# Mutations in a minibinder against a four helix bundle protein

A leucine, flanked along its helix by two methionines, marks the binding site on the target, a four helix bundle protein. An 86-residue minibinder meets this site with its helices 1 and 4. All structures and binding effects here are model predictions, and experiments might show otherwise.

Target sequence: MKRDNPIKDKSFAFAVRVVRVYKFLISEKKEFVLSKQFLRSGTSVGAMVKEAEHAETKKDFIHKMAIAQKEINESMYWLELLMETDYLTQDEFESLSMDALEIMKLLTSIIKSTKANINH

Starting binder: MSERYKDLEKIIGLLEYAEAQGKDPELVSKLIDFAEESIKSGEISEEEALEEILKLIEENPEKVEGSYRLRRVKLALKLYIKRLRQ

This is the structural model for those sequences.
């Protein structure tokens, strides 16, 4: 299968990992507050990328991608806090952060590219 | 697009994320210029370029503490260098 939209694939894969981390935190660590914040922000990234597929203007598309960018940044804040409070190990934090950083880079590139193509 | 410098290209993307915030524009511009010149010239390795960027960021700790986007760049640098050394 040809992969023509890596942000879609990577953001969904990240959402799956976020759900699994959430399940781990509630079942193994009994952490119910920060984990819920991480779940919300981490799954919102892919949801907003999906909504952007149906944008009818370049400006609407950029807006939705900027929201996804905000959500991935918030997700990394929760990852940092979970690691600093010993709910995630350093290795778990690094692995999830690699995925989040790739998404940050892709979203930035997409927004820059789309802005460069606006004729008005 | 350079396969030899794929992680450095990712760092440029993250620096552009930091640049859009408008904080510390002199430092961010210097880092982008260095990364782009390193790719264009091909004279140093990817690991050497990443290490030099990390060194420059660490020489400015007050600017890193003041910019969460630069903290993201610093994290990425450490992770990419670690991966390259494996």

Each variant is built on and compared with the working design, the best so far. Mutations are always in the binder.

(1) Predicted affinity with K10D+E16W is essentially unaltered. On helix 1, D10 trades the lysine's salt bridge to target E102 for one to target K105, while W16 still packs on target K112 but cannot pair with its charge. The changes may offset each other, and neither is kept.

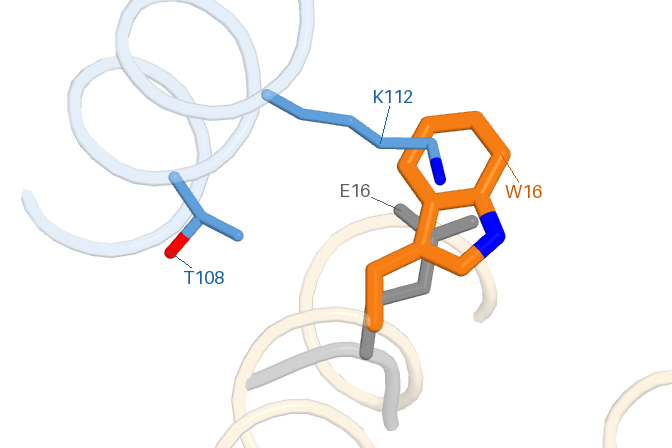
E16W beside target T108 and K112, with the old side chain gray, the new one orange and target residues blue. The close-ups each come from a single predicted structure, whose polar contacts are dashed; the text goes by what most predictions agree on, which may be fewer bonds.

(2) Carrying D7Y+R72V, the binder is predicted to interact more strongly than the working design. On helix 4, R72 hydrogen-bonds to target N73, pairs with E80 and packs on M76 and M104, whereas valine keeps only M76. Y7, on helix 1, adds a glancing contact with target M98. A compact hydrophobic group may suit the methionine, but neither mutation is isolated. Both are kept.

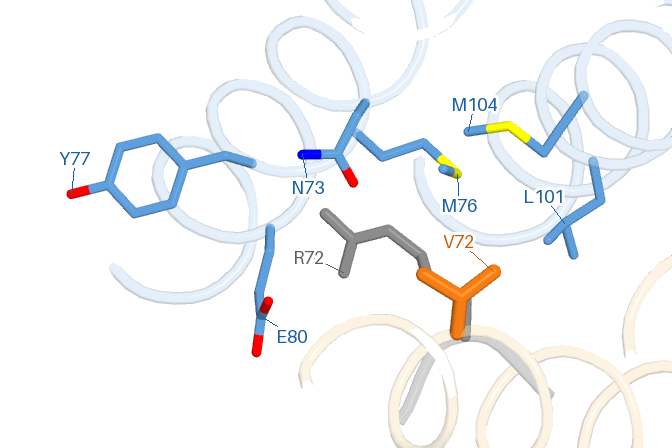
R72V with target N73, M76, Y77, E80, L101 and M104.

(3) The model places K10I+E37S+R83K about level with the working design. I10 still packs on target K105, shedding both the salt bridge to E102 and a like-charge approach to K105, which may cancel. Position 37, on helix 2, stays off the interface, and K83 gives up a faint contact with target M98. None is kept.

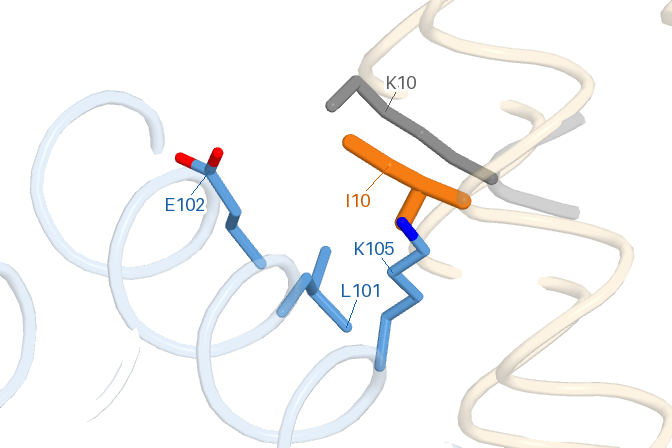
K10I with target L101, E102 and K105.

(4) With S67N, predicted binding improves. Neither residue at this loop position touches the target steadily, so the contacts do not explain the gain. N67 joins the working design.

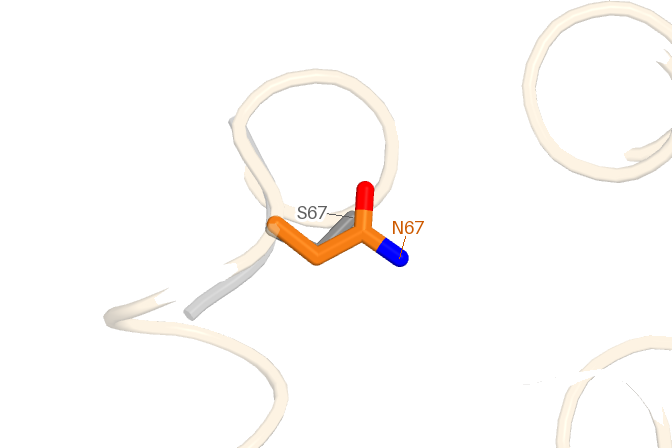
S67N, with no target residue near enough to draw.

(5) The K10Q mutation compromises predicted affinity. Glutamine loses the salt bridge to target E102 and only grazes K105. Lysine, aspartate and isoleucine all pack on K105, which suggests that this contact matters more than a particular charge. K10 stays.

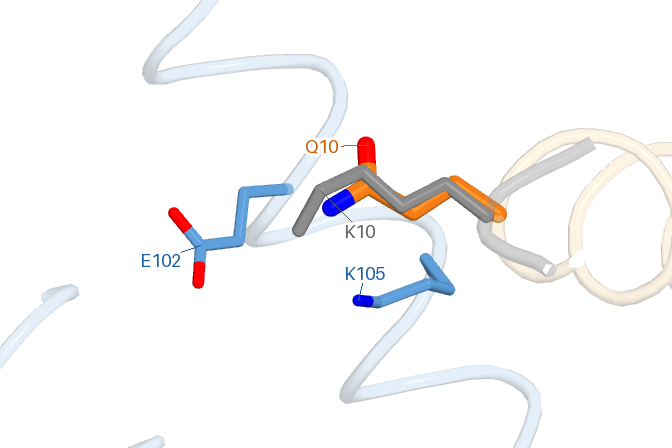
K10Q with target E102 and K105.

(6) Modeling suggests that, upon L79F, the binder loses much of its affinity. L79, on helix 4, packs on target E94, S97 and M98, but the variant cannot be placed on the target with confidence. The rigid ring may be too bulky here, and it is discarded.

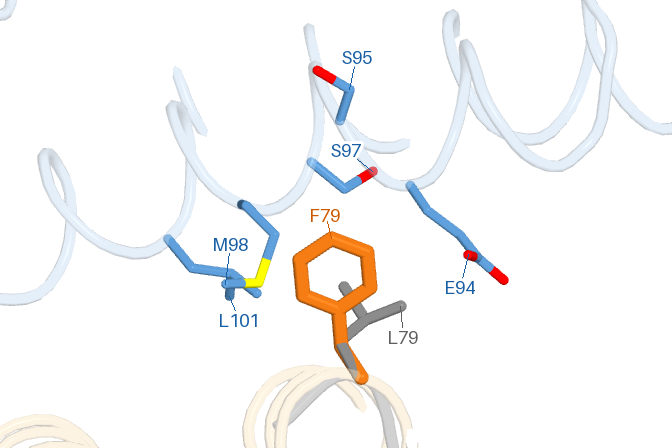
L79F with target E94, S95, S97, M98 and L101, the variant laid onto the earlier design's pose.

(7) For Y68Q+L79I, predicted affinity is improved. Q68, on helix 4, drops the tyrosine's marginal contact with target N73. I79 keeps target E94 and M98 but leaves S97, while binder L14 gains packing on target L101 and binder R83 on M98. Less bulk may let the helices settle better, though the credit cannot be divided. Both are carried forward.

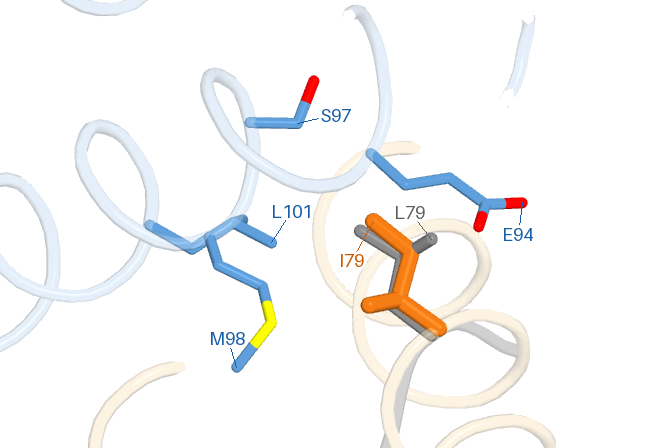
L79I with target E94, S97, M98 and L101.

(8) Carrying K10I+A20S+R69E, the binder forms a stronger modeled interaction than the working design. I10 gives up the lysine's charge interactions and now packs on target L101 as well as K105. E69, on helix 4, hydrogen-bonds to target N73, where arginine has no steady partner, and S20 stays clear of the target. The binder's G13 backbone also gains a hydrogen bond to target T108, and its Q68 reaches target Y77. Added hydrophobic and polar contacts may both contribute, and all three mutations are kept.

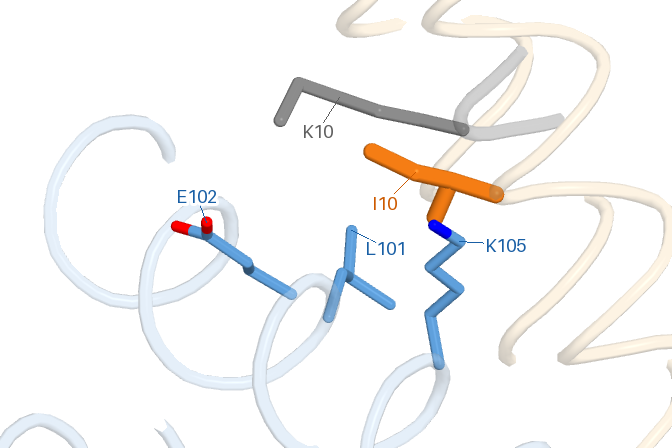
K10I beside target L101, E102 and K105.

(9) The prediction for Q68M falls far below the working design. Methionine keeps the packing on target Y77 and adds N73, but binder E69 loses its hydrogen bond to N73. A hydrophobic side chain may disturb this polar spot, so Q68 stays.

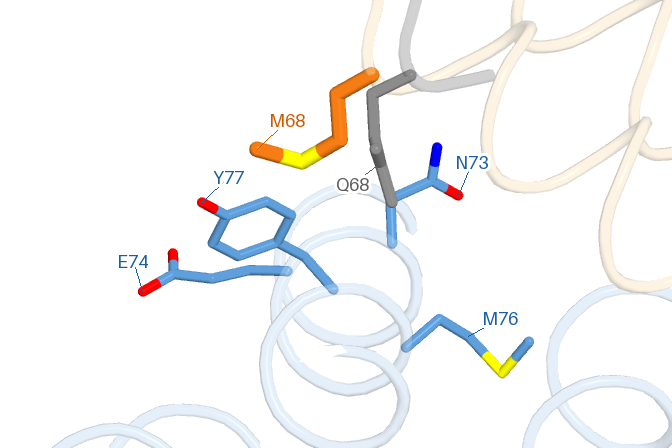
Q68M with target N73, E74, M76 and Y77.

(10) With L14V, computed binding improves. On helix 1, valine keeps target M104 and releases L101, while binder E16, Y17 and Y80 gain packing on target T108, K70 and L101, respectively. The shorter side chain probably lets its neighbors approach more closely. V14 is adopted.

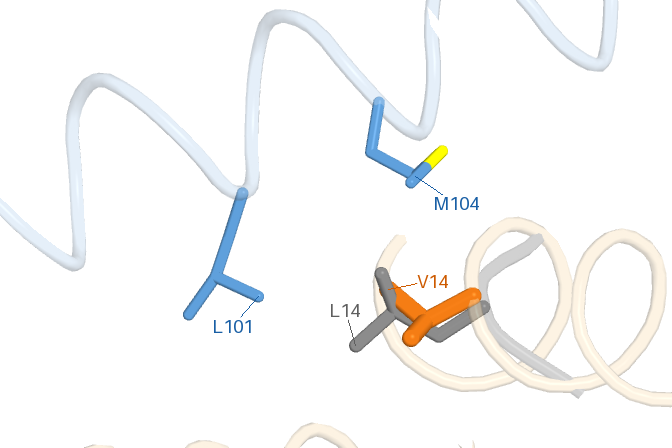
L14V with target L101 and M104.

(11) The V72R+L75K pair severely compromises predicted affinity. R72 regains its hydrogen bond to target N73 and salt bridge to E80, while K75, also on helix 4, exchanges packing on target E80 and F93 for a salt bridge to E84. Binder E69 loses its bond to N73. The new charge pairs apparently cannot repay the lost contacts, and neither mutation is kept.

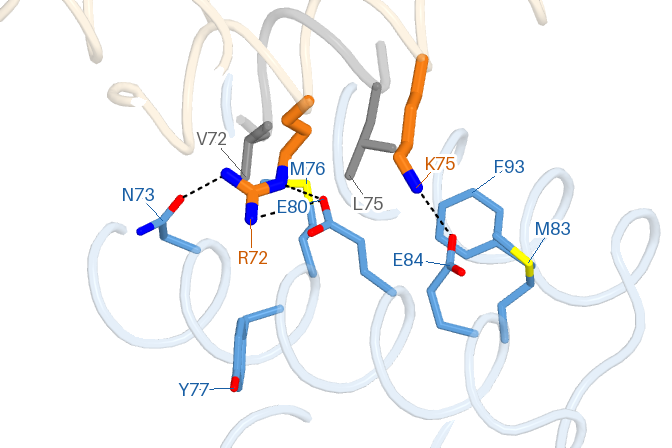
V72R+L75K with target N73, M76, Y77, E80, M83, E84 and F93.

(12) Modeling suggests that, upon R71Q, the binder loses affinity. R71, on helix 4, packs on target E80 and forms a salt bridge with it, whereas glutamine makes no steady contact. The bond from binder E69 to target N73 also lapses. Leaving E80 without this partner is the likely cost, and R71 stays.

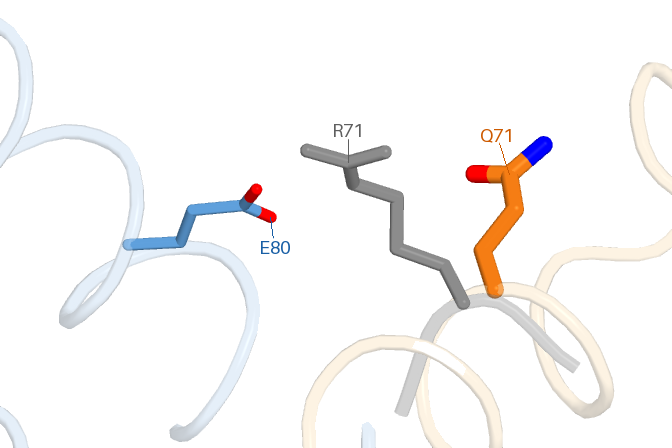
R71Q with target E80.

(13) Predicted affinity with K82R is about the same. On helix 4, arginine preserves the packing and salt bridge with target E94 and adds a salt bridge to D91. Such a pair may be worth little if exposed to water. K82 stays.

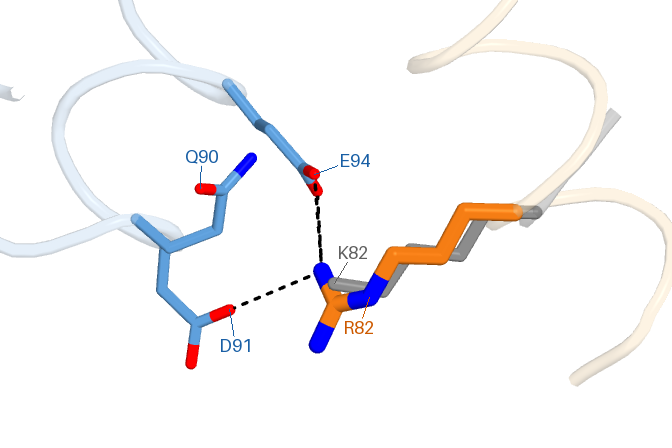
K82R with target Q90, D91 and E94.

(14) Carrying E9D, the binder roughly matches the working design in modeled strength. On helix 1, a faint contact with target K105 becomes a salt bridge, while binder E16 loses its packing on target T108. The two may balance, and E9 stays.

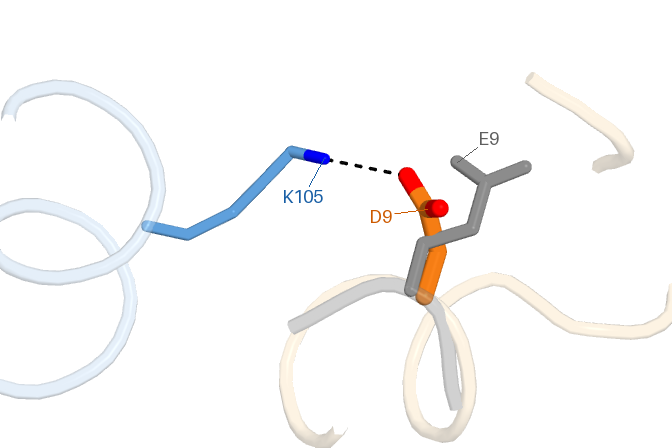
E9D with target K105.

(15) The model puts A76F far below the working design. On helix 4, alanine packs on target L101 alone, and phenylalanine adds E94 and M98. However, binder I79 loses target M98, and binder I10 and Y17 lose target K105 and K70. The ring probably displaces its neighbors in a space suited to a methyl group. A76 stays.

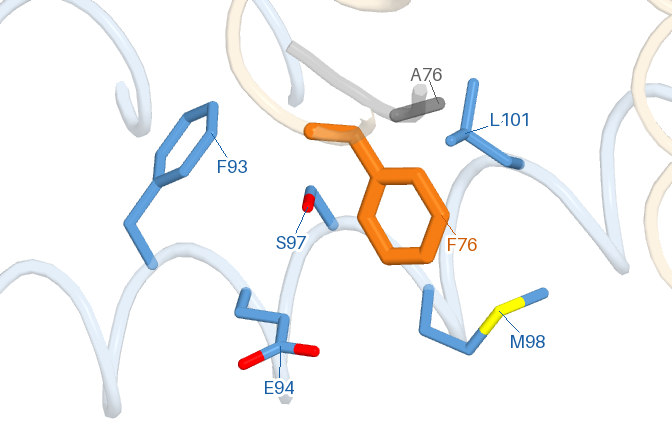
A76F with target F93, E94, S97, M98 and L101, the old binder laid onto the new pose.

(16) With Q68Y, predicted binding worsens. The restored tyrosine packs on target N73 and Y77 and hydrogen-bonds to the backbone there, but binder V14, E16 and Y17 lose target M104, T108 and K70, respectively. As with methionine, a closer grip on N73 seems to come at the expense of other contacts. Q68 stays.

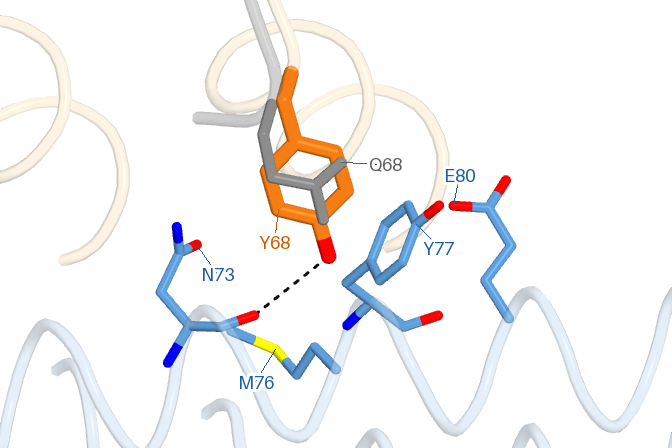
Q68Y with target N73, M76, Y77 and E80.

(17) The V14I+Y17I+R71N combination sharply reduces predicted affinity. I14 still packs on target M104. I17, on helix 1, keeps target Q69 and M104 but loses the tyrosine's reach to K70 and N73, and N71 replaces the salt bridge to target E80 with a hydrogen bond. Helix 1 also loses contact with target L101 and T108, suggesting that it sits less well, although no single mutation can be blamed. None is kept.

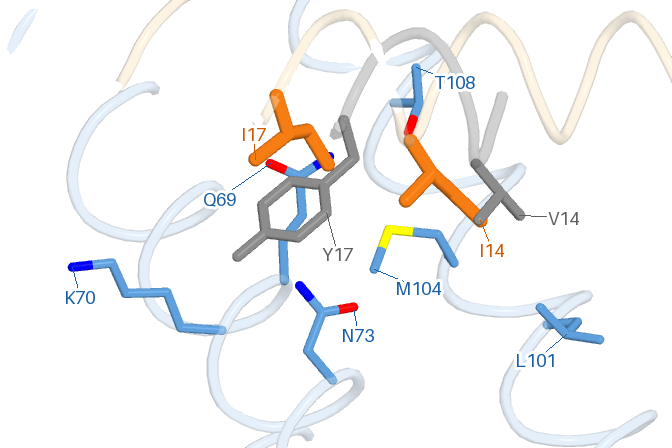
Y17I+V14I with target Q69, K70, N73, L101, M104 and T108.

(18) Modeling suggests that, upon R71N+L75Q, the binder retains its affinity. Both new amides hydrogen-bond to target E80, and Q75 preserves the leucine's packing on E80 and F93. Neutral donors can apparently stand in for the salt bridge, which points toward the helix 1 mutations in variant 17. The working design is unchanged.

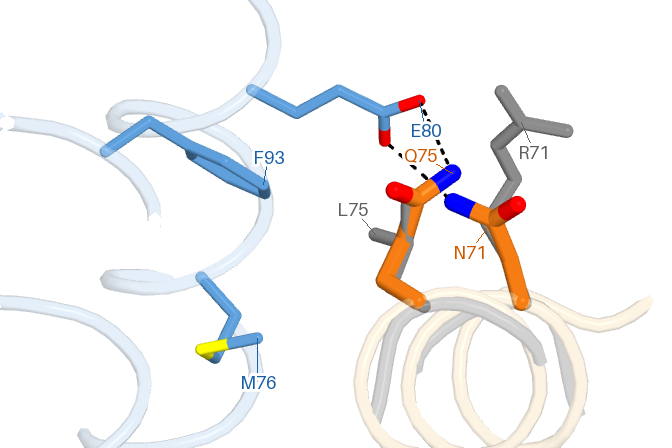
L75Q+R71N with target M76, E80 and F93.

(19) For V72I, predicted affinity is reduced. Isoleucine keeps target M76 and adds N73, but binder E16 and Y17 lose target T108 and K70. Even one extra carbon may push helix 1 out of place. V72 stays.

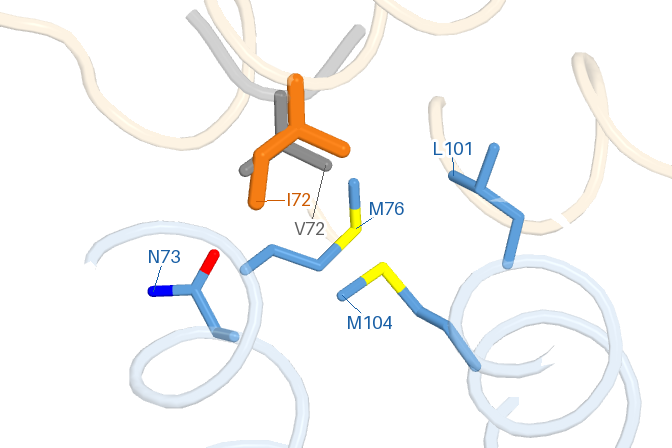
V72I with target N73, M76, L101 and M104.

The best design overall is variant 10, carrying D7Y+K10I+L14V+A20S+S67N+Y68Q+R69E+R72V+L79I. It is predicted to bind far better than the starting binder, with a confidently modeled interface.

Final binder: MSERYKYLEIIIGVLEYAESQGKDPELVSKLIDFAEESIKSGEISEEEALEEILKLIEENPEKVEGNQELRVVKLALKIYIKRLRQ

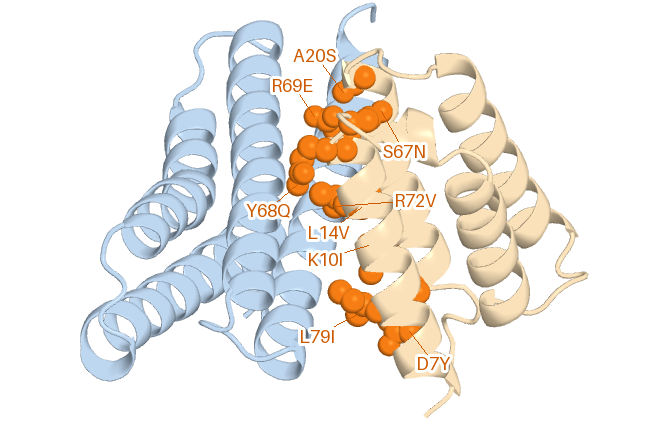
The final complex, with the target pale blue, the binder pale orange and side chains that differ from the start as orange spheres.

Against this target, the predictions favor compact aliphatic side chains over the hydrophobic center: binder I10 and A76 on target L101, V14 on M104, V72 on M76 and I79 on M98. The best design also lays binder Y17 across target Q69, K70, N73 and M104, and bonds its G13 backbone to target T108.

Around this center, the predictions favor binder Q68 beside target Y77 and a residue at position 75 that packs on target F93. Target E80 appears to need a partner, either binder R71 or the amides N71 and Q75 together. Binder E69 bonds to target N73, and binder E16 and K82 pair with target K112 and E94, but extra salt bridges from positions 9 and 82 bring no predicted gain. The changes to avoid are phenylalanine at 76 or 79, methionine or tyrosine at 68, isoleucine at 72, the R72 and K75 pair, and glutamine alone at 10 or 71. Added bulk often gains a local contact while costing others across the interface.